# Fitting an antibody to a loop of a GreA/GreB family factor

A glutamate sits in the middle of this binding site, in a loop between a pair of threonines and a pair of serines. An acidic helical stretch follows the loop, and neighboring strands present arginines. The target is a GreA/GreB family transcription elongation factor from Prosthecobacter, possibly a single domain of it, and the binder is an antibody Fv.

Target sequence: MSKIHYYDRIRLRPLHTTESSEEDDLCIQIVYPQEADAVAGRISSEAPVGQAALHRKEGETITFNAQGQRMRMRIISIEKHGVTA

Starting Fv: VH: EVQLQESGPSLVKPSQTLSLTCSVTGDSVTSDSWSWIRKFPGNKLEYMGYIRDSGRTAYHPSLKSRISITRDTSKNQYYLQLNSVTTEDTATYYCASSGKAVWGAGTTVTVSS VL: DIVLTQSPATLSVTPGDSVSLSCRASQSISTVLHWYQQKSHESPRLLIKYANELMSGIPSRFSGSGSGTDFTLSINSVETEDFGMYFCQQHYLSPVTFGGGTKLEIK

In silico complex, binder last:
Amino acid sequence: MSKIHYYDRIRLRPLHTTESSEEDDLCIQIVYPQEADAVAGRISSEAPVGQAALHRKEGETITFNAQGQRMRMRIISIEKHGVTA
Amino acid sequence: EVQLQESGPSLVKPSQTLSLTCSVTGDSVTSDSWSWIRKFPGNKLEYMGYIRDSGRTAYHPSLKSRISITRDTSKNQYYLQLNSVTTEDTATYYCASSGKAVWGAGTTVTVSS
Amino acid sequence: DIVLTQSPATLSVTPGDSVSLSCRASQSISTVLHWYQQKSHESPRLLIKYANELMSGIPSRFSGSGSGTDFTLSINSVETEDFGMYFCQQHYLSPVTFGGGTKLEIK
Repeated sequence: MSKIHYYDRIRLRPLHTTESSEEDDLCIQIVYPQEADAVAGRISSEAPVGQAALHRKEGETITFNAQGQRMRMRIISIEKHGVTA
Repeated sequence: EVQLQESGPSLVKPSQTLSLTCSVTGDSVTSDSWSWIRKFPGNKLEYMGYIRDSGRTAYHPSLKSRISITRDTSKNQYYLQLNSVTTEDTATYYCASSGKAVWGAGTTVTVSS
Repeated sequence: DIVLTQSPATLSVTPGDSVSLSCRASQSISTVLHWYQQKSHESPRLLIKYANELMSGIPSRFSGSGSGTDFTLSINSVETEDFGMYFCQQHYLSPVTFGGGTKLEIK
């Protein structure tokens, strides 16, 4: 199973609130800090979610703090740099 | 502790509207997503739909033309309305909290002339 | 709609046996598969979320595994209170669907 690396696109299912559906999924691309663009879903590897996700595998649960809350998310899928893993 | 209780008629005639109530205690109806699930004779389960904490609803596509899920925050209840029932709608109906994974005891509804 | 096929339909065992129940999805659902137990005259109870996350208060003899299309619920050393129906459920994509169930019964 491939680990999350820079430029991978990942889908995360929130686990920290009420039952989530696919419409609640967070879809982001992990990038270097200078390439970050939150509106476009390009998230710095130094941001909390980026740090937590980098090098993790599909099926793993990540935990990070954002906006004063502890977040738990399940890695649902990883699309490798132009290839779905 | 969250508890859910279904109530409504046990017998409904074909072509009528089935109306069920779920009474919620131990939590606010606005603090979770609340669903209706039914179990047919033969043990087949169908997820009918839900109402979210925001008030948005989502329905099973096969039911979308005749189902409605609503809530009343002052009574802490949510409701199922299923129009134009047939005998194929005979089932045990459950209300459930999605976030807490708690189900009501279920109420059996028979659709018969 | 994503179809979940459970097998076997009925599993007859003696208390103390270890068993595995199968759930197969018609397409990949990643790990977004949940397992429920329903005993006679009771509401369904969630046992496992996301293929392998055991719910609080569920005995450790229950475990789940799998990803993609093939999933397994295992019960190590079945106890008398475990007899009943077991259902899998997916919410990878709407609509939410359930498997047809496996009946676990005493031999």

All structures and outcomes here are computed, with each mutation's effect inferred from a predicted interface rather than measured. Numbering runs sequentially along each chain, not by an antibody scheme. Antibody residues are labeled heavy or light, and unlabeled residues belong to the target.

Initially, heavy Arg52 and Arg56 form salt bridges with the acidic stretch, while the light chain reaches Arg13, Glu22, Arg74 and Ile76. Each design is built on, and compared with, the baseline: the best sequence so far.

## Heavy S33R, light H91A/L93K

Predicted binding is essentially unchanged, so the baseline stays. In CDR-H1, heavy Arg33 replaces a serine that grazes Thr18, adding a hydrogen bond to Ser21 and salt bridges to Glu23 and Asp24. In CDR-L3, however, light Ala91 gives up packing on Ser21 and light Lys93 loosens against Glu22. Gains and losses may cancel.

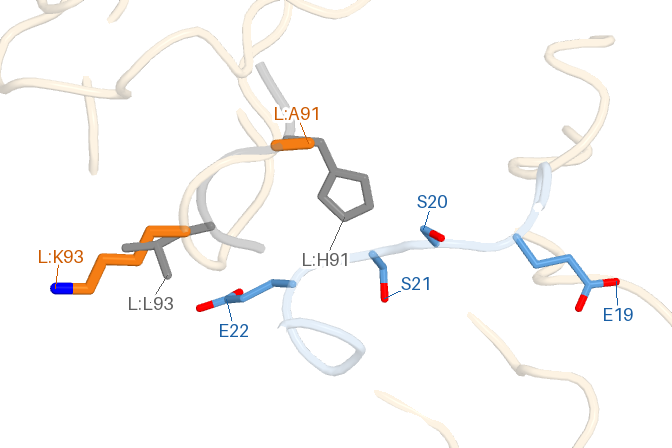
Light H91A/L93K near Ser21 and Glu22, with old side chains gray, new ones orange and target residues blue. Each close-up shows one of several predicted models, with close polar atoms joined by dashes; the description keeps to bonds found in a majority of the models.

## Heavy G99H, light V32L/H91A

This design ranks better and becomes the baseline. Heavy His99 gives CDR-H3 a ring that packs on His16 and Thr17, where glycine offered no side chain. Light Leu32 in CDR-L1 rests against Arg13 and Ile76, which valine hardly reached. Light Ala91 again loses Ser21 but keeps its backbone bond to Arg13. Fuller packing plausibly helps, though no single mutation can take the credit.

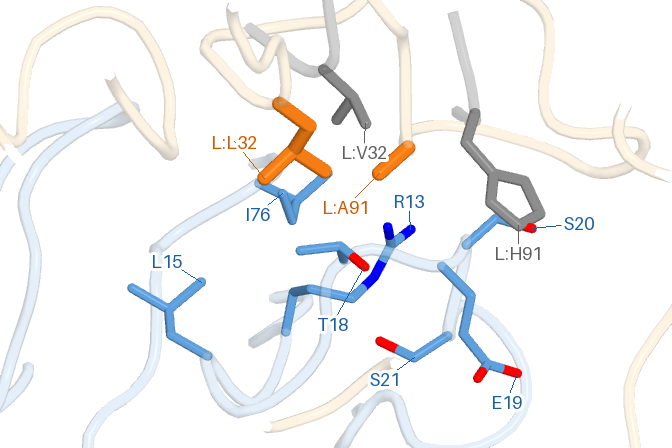
Light H91A/V32L with Arg13, Ser21 and Ile76.

## Light T31I/Y50F/Y92W

Predicted binding is far weaker, and no reliable pose emerges. In the baseline, light Thr31 hydrogen-bonds to Arg74, and light Tyr50 in CDR-L2 to the Thr17 backbone. Isoleucine and phenylalanine lack the hydroxyls for those bonds, a possible cause. Tryptophan also adds bulk at light 92, whose backbone binds Arg13.

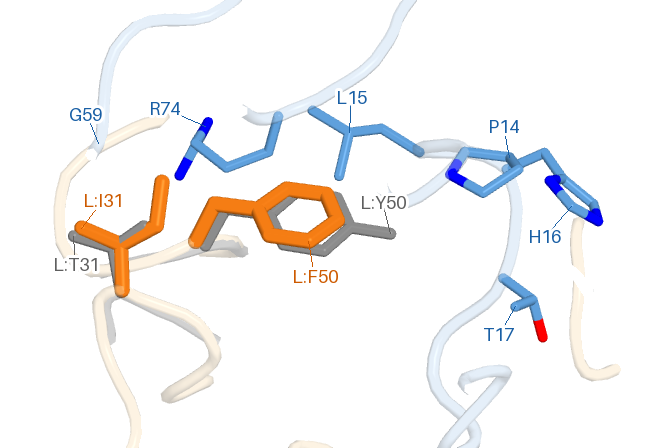
Light Y50F/T31I overlaid on the baseline pose near Thr17 and Arg74.

## Heavy R56T, light L93R/V96Q

The design ranks worse. Heavy Thr56 in CDR-H2 cannot replace arginine's salt bridge to Glu23. Light Arg93 only brushes Glu22, where leucine packed, so opposite charge alone does not secure a pairing. Light Gln96 trades valine's packing on Glu19 and Ser20 for a bond to the Glu19 backbone.

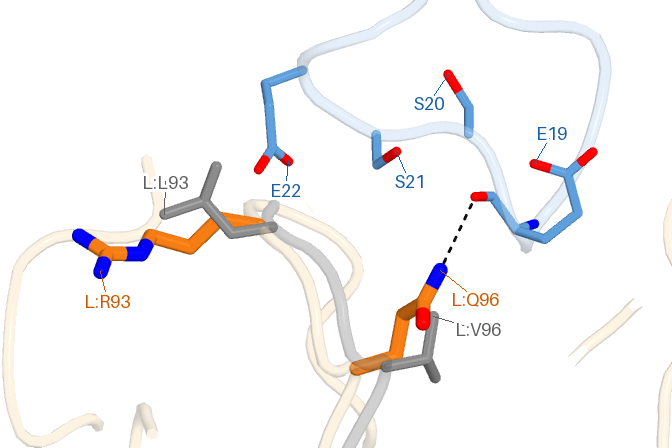
Light V96Q/L93R beside Glu19, Ser20 and Glu22.

## Heavy R56S/S98G, light L93M

A large drop in predicted binding follows, with no dependable pose. The mutations remove heavy Arg56, which pairs with Glu23, the heavy Ser98 hydroxyl beside Glu19, and light Leu93, which packs on Glu22. Losing heavy Arg56 is common to this design and the previous one, suggesting that its charge matters at this stage.

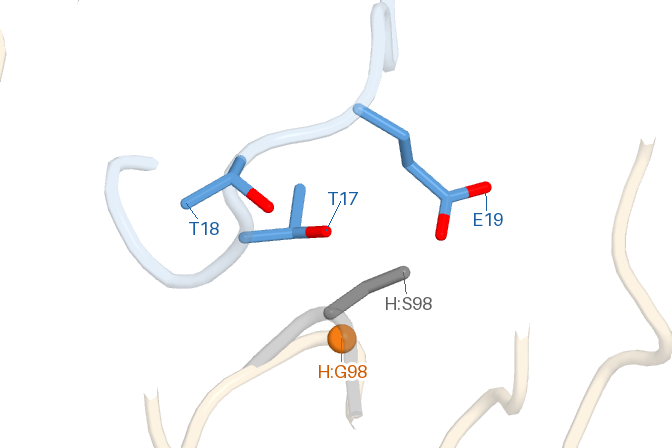
Heavy S98G overlaid on the baseline pose beside Thr18 and Glu19.

## Heavy A58R, light S94T

Predicted binding is improved, and both mutations are carried forward. Heavy Ala58 made no lasting contact, whereas arginine reaches from CDR-H2 to form a salt bridge with Glu23. Light Thr94 keeps serine's backbone bond to Glu22 but drops the one to Ser20. Added positive charge facing the acidic stretch is a reasonable explanation, although the mutations are not separated.

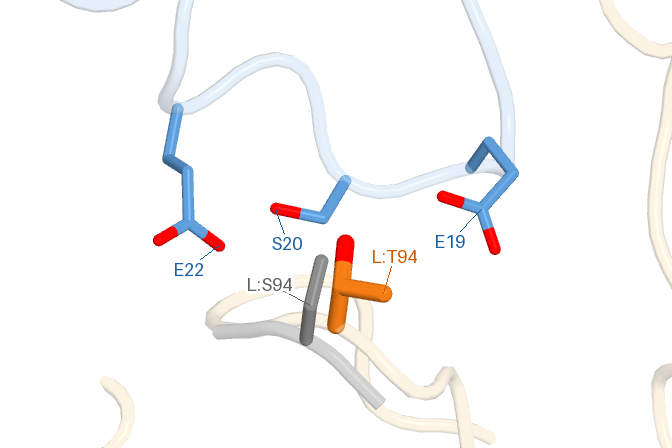
Light S94T next to Ser20 and Glu22.

## Heavy R52Y/H99G, light L93E

This variant ranks far worse and cannot be placed with confidence. Heavy Tyr52 lacks the charge that paired with Glu23 and Asp24, and heavy Gly99 has no ring to lay against His16 and Thr17. Light Glu93 also brings negative charge near Glu22. Any of these could contribute.

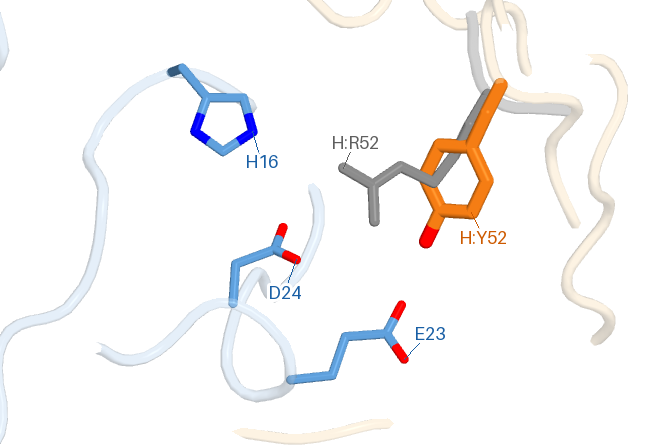
Heavy R52Y overlaid on the baseline pose near Glu23 and Asp24.

## Light Y50F/A91H/V96I

Predicted binding is reduced. Light Phe50 still packs on Leu15 but loses the bond to the Thr17 backbone, and light Ile96 sits more loosely on Glu19 than valine did. Light His91 gains contacts with Arg13, Thr18 and Glu19, yet heavy Ser98 and light Gln89 lose bonds to the Thr18 backbone. New contacts can come at the expense of existing ones.

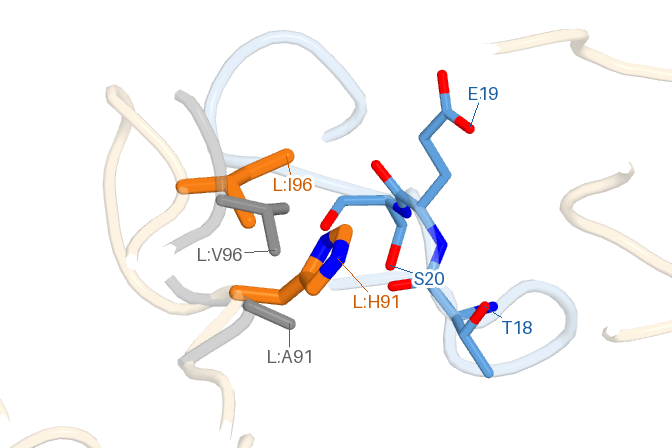
Light A91H/V96I around Thr18, Glu19 and Ser20.

## Light Y50F/L93M/V96F

The design is predicted to bind more weakly. Light Phe96 packs on Glu19 and Ser21, while heavy Tyr50 loses its packing on Glu19. Light Met93, like leucine, only skims Glu22. Light Phe50 again forfeits the Thr17 bond. Every design with light Y50F has ranked lower, which points to the hydroxyl without isolating it.

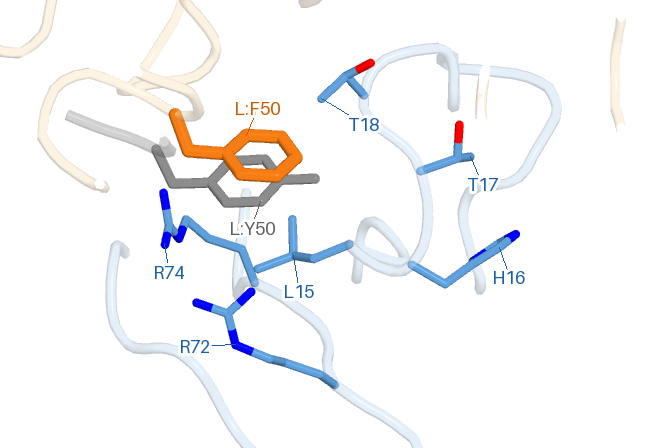
Light Y50F near Leu15 and Thr17.

## Heavy S33R/S98G, light L93K

Predicted binding is stronger, giving a new baseline. Where serine had no stable contact, heavy Arg33 packs on Glu19, hydrogen-bonds to its backbone and pairs with Asp24. Heavy Gly98 shifts its backbone bonding from Thr18 to Thr17, and heavy Ser35 gains a bond to Glu19. Light Lys93 remains peripheral to Glu22.

All these mutations appeared earlier in designs that brought no improvement, so their value seems to depend on the surrounding residues.

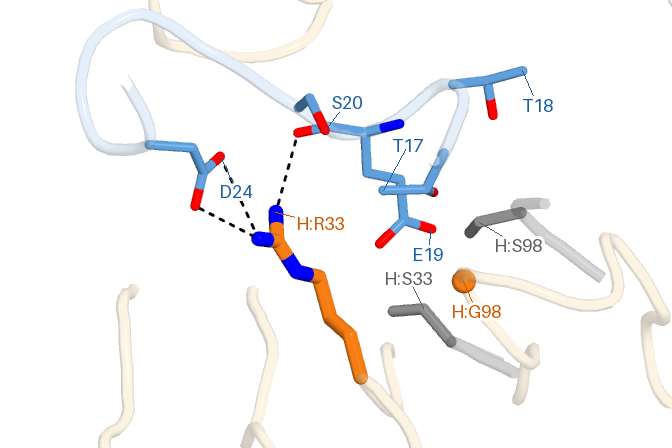
Heavy S98G/S33R with Thr17, Glu19 and Asp24.

## Heavy R58K, light T31R/Y92W

This combination ranks worse. Heavy Lys58 keeps the Glu23 salt bridge but loses arginine's packing there. Light Arg31 reaches the Gly59 backbone, but replaces threonine's hydrogen bond to Arg74 with a nearby positive charge, which probably repels it. Light Trp92 adds packing on Ile76, apparently too little to compensate.

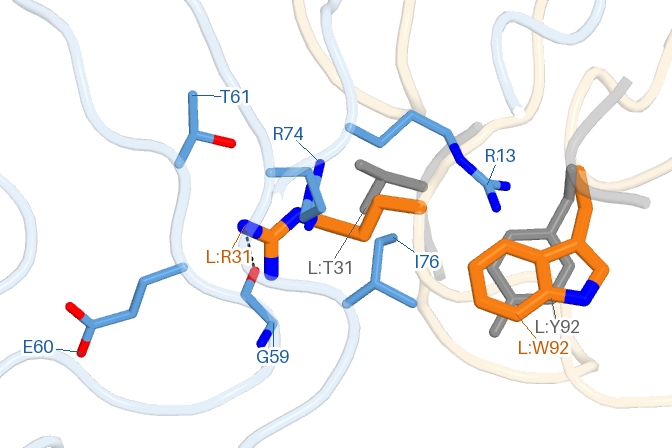
Light Y92W/T31R near Gly59, Arg74 and Ile76.

## Heavy R33M, light S30W/Y92L

Predicted binding falls sharply. Heavy Met33 packs on Thr17 and Glu19 but supplies neither arginine's backbone bond to Glu19 nor its salt bridge to Asp24. Light Trp30 exchanges a hydrogen bond to Arg74 for packing on Ile76, while light Leu92 keeps the backbone bond to Arg13. Greasy side chains appear to be poor substitutes for these polar partners.

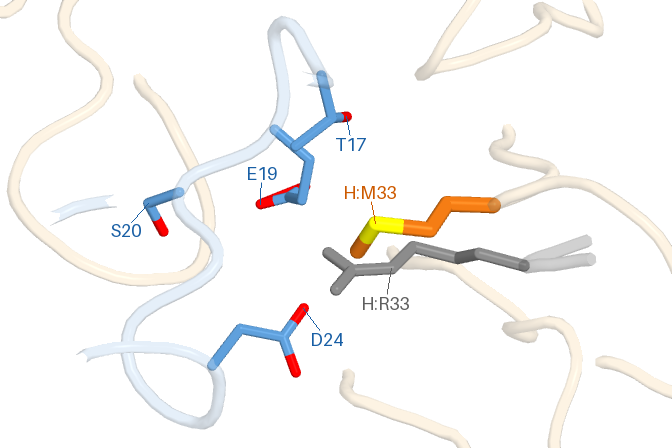
Heavy R33M beside Thr17, Glu19 and Asp24.

## Heavy R58Y, light L32Y/A91I

The ranking is far worse, and the predicted pose is uncertain. Heavy Tyr58 removes a charge facing Glu23. Light Tyr32 enlarges a residue that now only brushes Arg13, Leu15 and Arg74, and light Ile91 adds bulk where alanine already packs on Glu19. Crowding is plausible but unconfirmed.

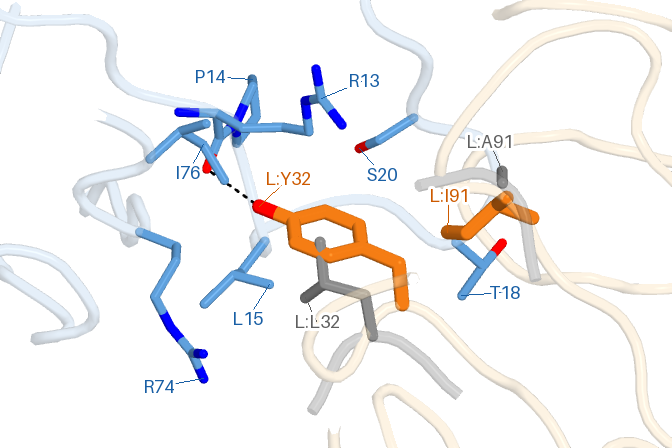
Light L32Y/A91I near Arg13, Leu15 and Thr18.

## Heavy R33T/R52W, light T94S

Predicted binding is greatly reduced. Both heavy arginines paired with Asp24, and their neutral replacements make only glancing contacts, leaving that carboxylate without their countercharge. Light Ser94 loses threonine's hydrogen bonds to Glu22 and its packing on Glu22 and Glu23. Together, these losses probably loosen the hold on the whole acidic stretch.

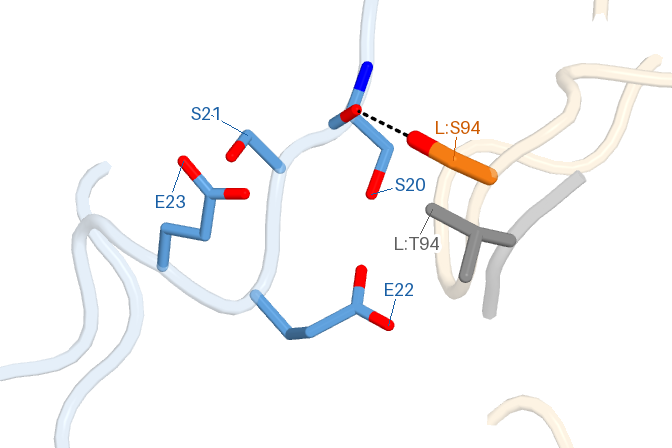
Light T94S beside Glu22 and Glu23.

## Heavy R58P, light Y50G/Q89W

This design is predicted to bind much more weakly. Heavy Pro58 gives up the Glu23 salt bridge. Light Gly50 abandons tyrosine's packing on Leu15 and its bonds to the Leu15 and Thr17 backbone. Light Trp89 in CDR-L3 packs on Thr18 and Glu19, but loses glutamine's bond to the Thr18 backbone. Several anchors disappear at once.

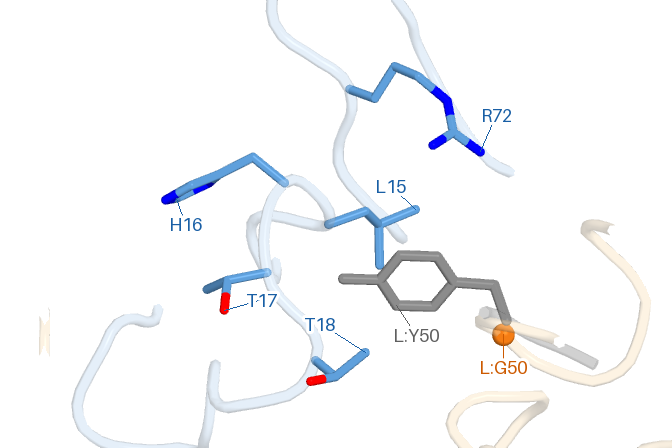
Light Y50G near Leu15 and Thr17.

## Heavy R52Y/H99G, light L32V

Far weaker binding is predicted, with no trustworthy pose. Light Val32 shortens a side chain that already makes little contact. The heavy mutations again remove a partner for Asp24 and the ring against His16 and Thr17. Their poor showing with different light mutations implicates the pair, without saying which matters more.

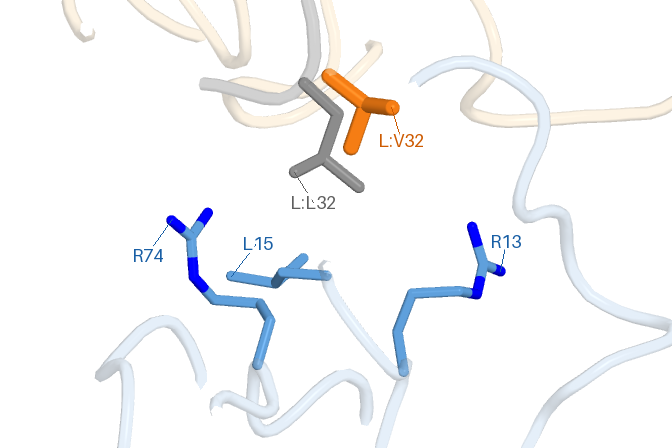
Light L32V overlaid on the baseline pose near Arg13, Leu15 and Arg74.

## Light S30D/T31S/Q89N

The design is predicted to bind more tightly and becomes the baseline. Light Asp30 turns serine's hydrogen bond to Arg74 into a salt bridge, while light Ser31 largely lets go of that arginine. The shorter light Asn89 no longer reaches the Thr18 backbone, but light His34 now bonds to it. Charge complementarity in CDR-L1 may drive the gain, though repacking around Thr18 could also contribute.

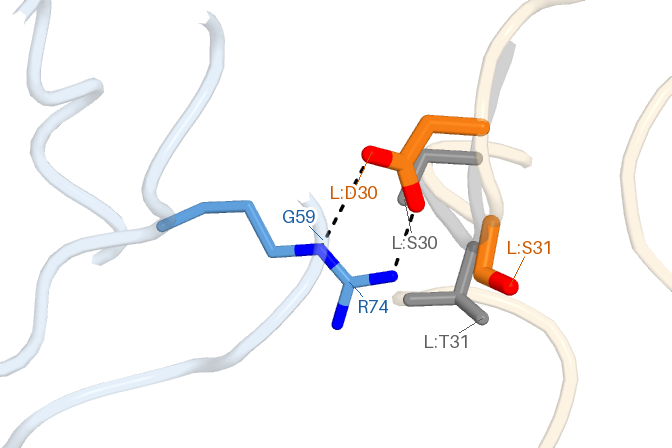
Light S30D/T31S with Gly59 and Arg74.

## Heavy R33Y/S35K, light K93H

Predicted binding is weaker. Heavy Lys35 converts a hydrogen bond to Glu19 into a salt bridge, and light His93 bonds to and packs on Glu22, which lysine hardly reached. Heavy Tyr33, however, only packs on Thr17, surrendering arginine's hold on Glu19 and Asp24. That loss may outweigh the additions.

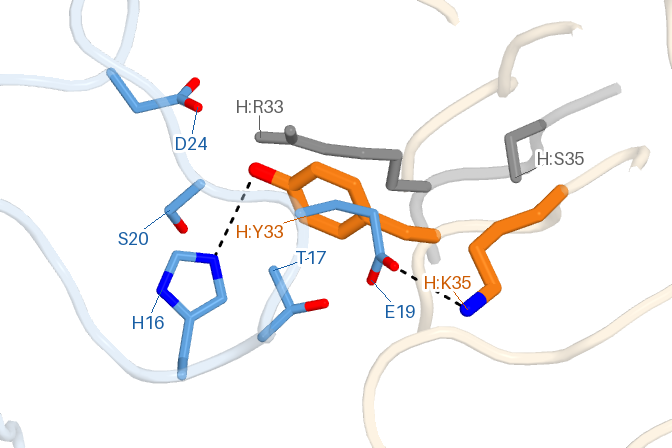
Heavy R33Y/S35K around Thr17, Glu19 and Asp24.

## What this target wants from a binder

The best design overall carries heavy S33R/A58R/S98G/G99H and light S30D/T31S/V32L/Q89N/H91A/L93K/S94T. It ranks far better than the start and has a confidently predicted interface.

Final Fv: VH: EVQLQESGPSLVKPSQTLSLTCSVTGDSVTSDRWSWIRKFPGNKLEYMGYIRDSGRTRYHPSLKSRISITRDTSKNQYYLQLNSVTTEDTATYYCASGHKAVWGAGTTVTVSS VL: DIVLTQSPATLSVTPGDSVSLSCRASQSIDSLLHWYQQKSHESPRLLIKYANELMSGIPSRFSGSGSGTDFTLSINSVETEDFGMYFCNQAYKTPVTFGGGTKLEIK

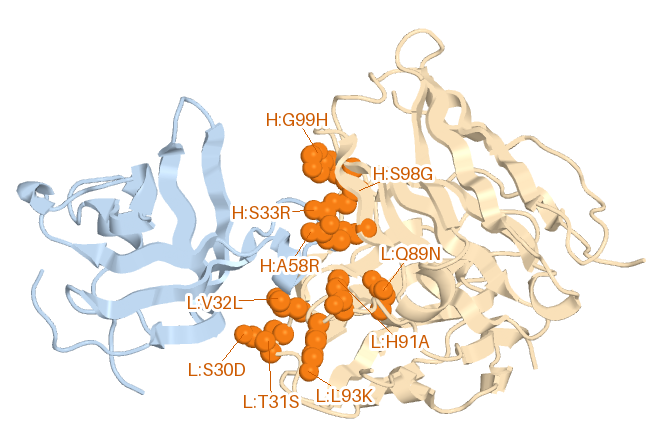
The final complex, with the target pale blue, the antibody pale orange and mutated side chains as orange spheres.

The predictions favor matching charge on both sides of the loop. Arginines at heavy 33 and 52 meet Asp24, and heavy Arg58 meets Glu23. On the basic side, light Asp30 pairs with Arg74 and light Glu53 with Arg72.

For the loop itself, they favor hydrogen bonds and a close fit. Heavy Arg33, Ser35 and Tyr47 bond to Glu19, with the small light Ala91 packed against it. Light Tyr50 uses its ring and hydroxyl along Leu15 to Thr18, and light His34 bonds to the Thr18 backbone. Heavy His99 covers His16 and Thr17, and light Thr94 holds Glu22.

The predictions disfavor neutral replacements for the heavy arginines, loss of the light Tyr50 hydroxyl, positive charge beside Arg74, and larger residues at light 91 or 96. Because the mutations came in groups, these preferences are inferred from recurring patterns and remain to be tested one position at a time.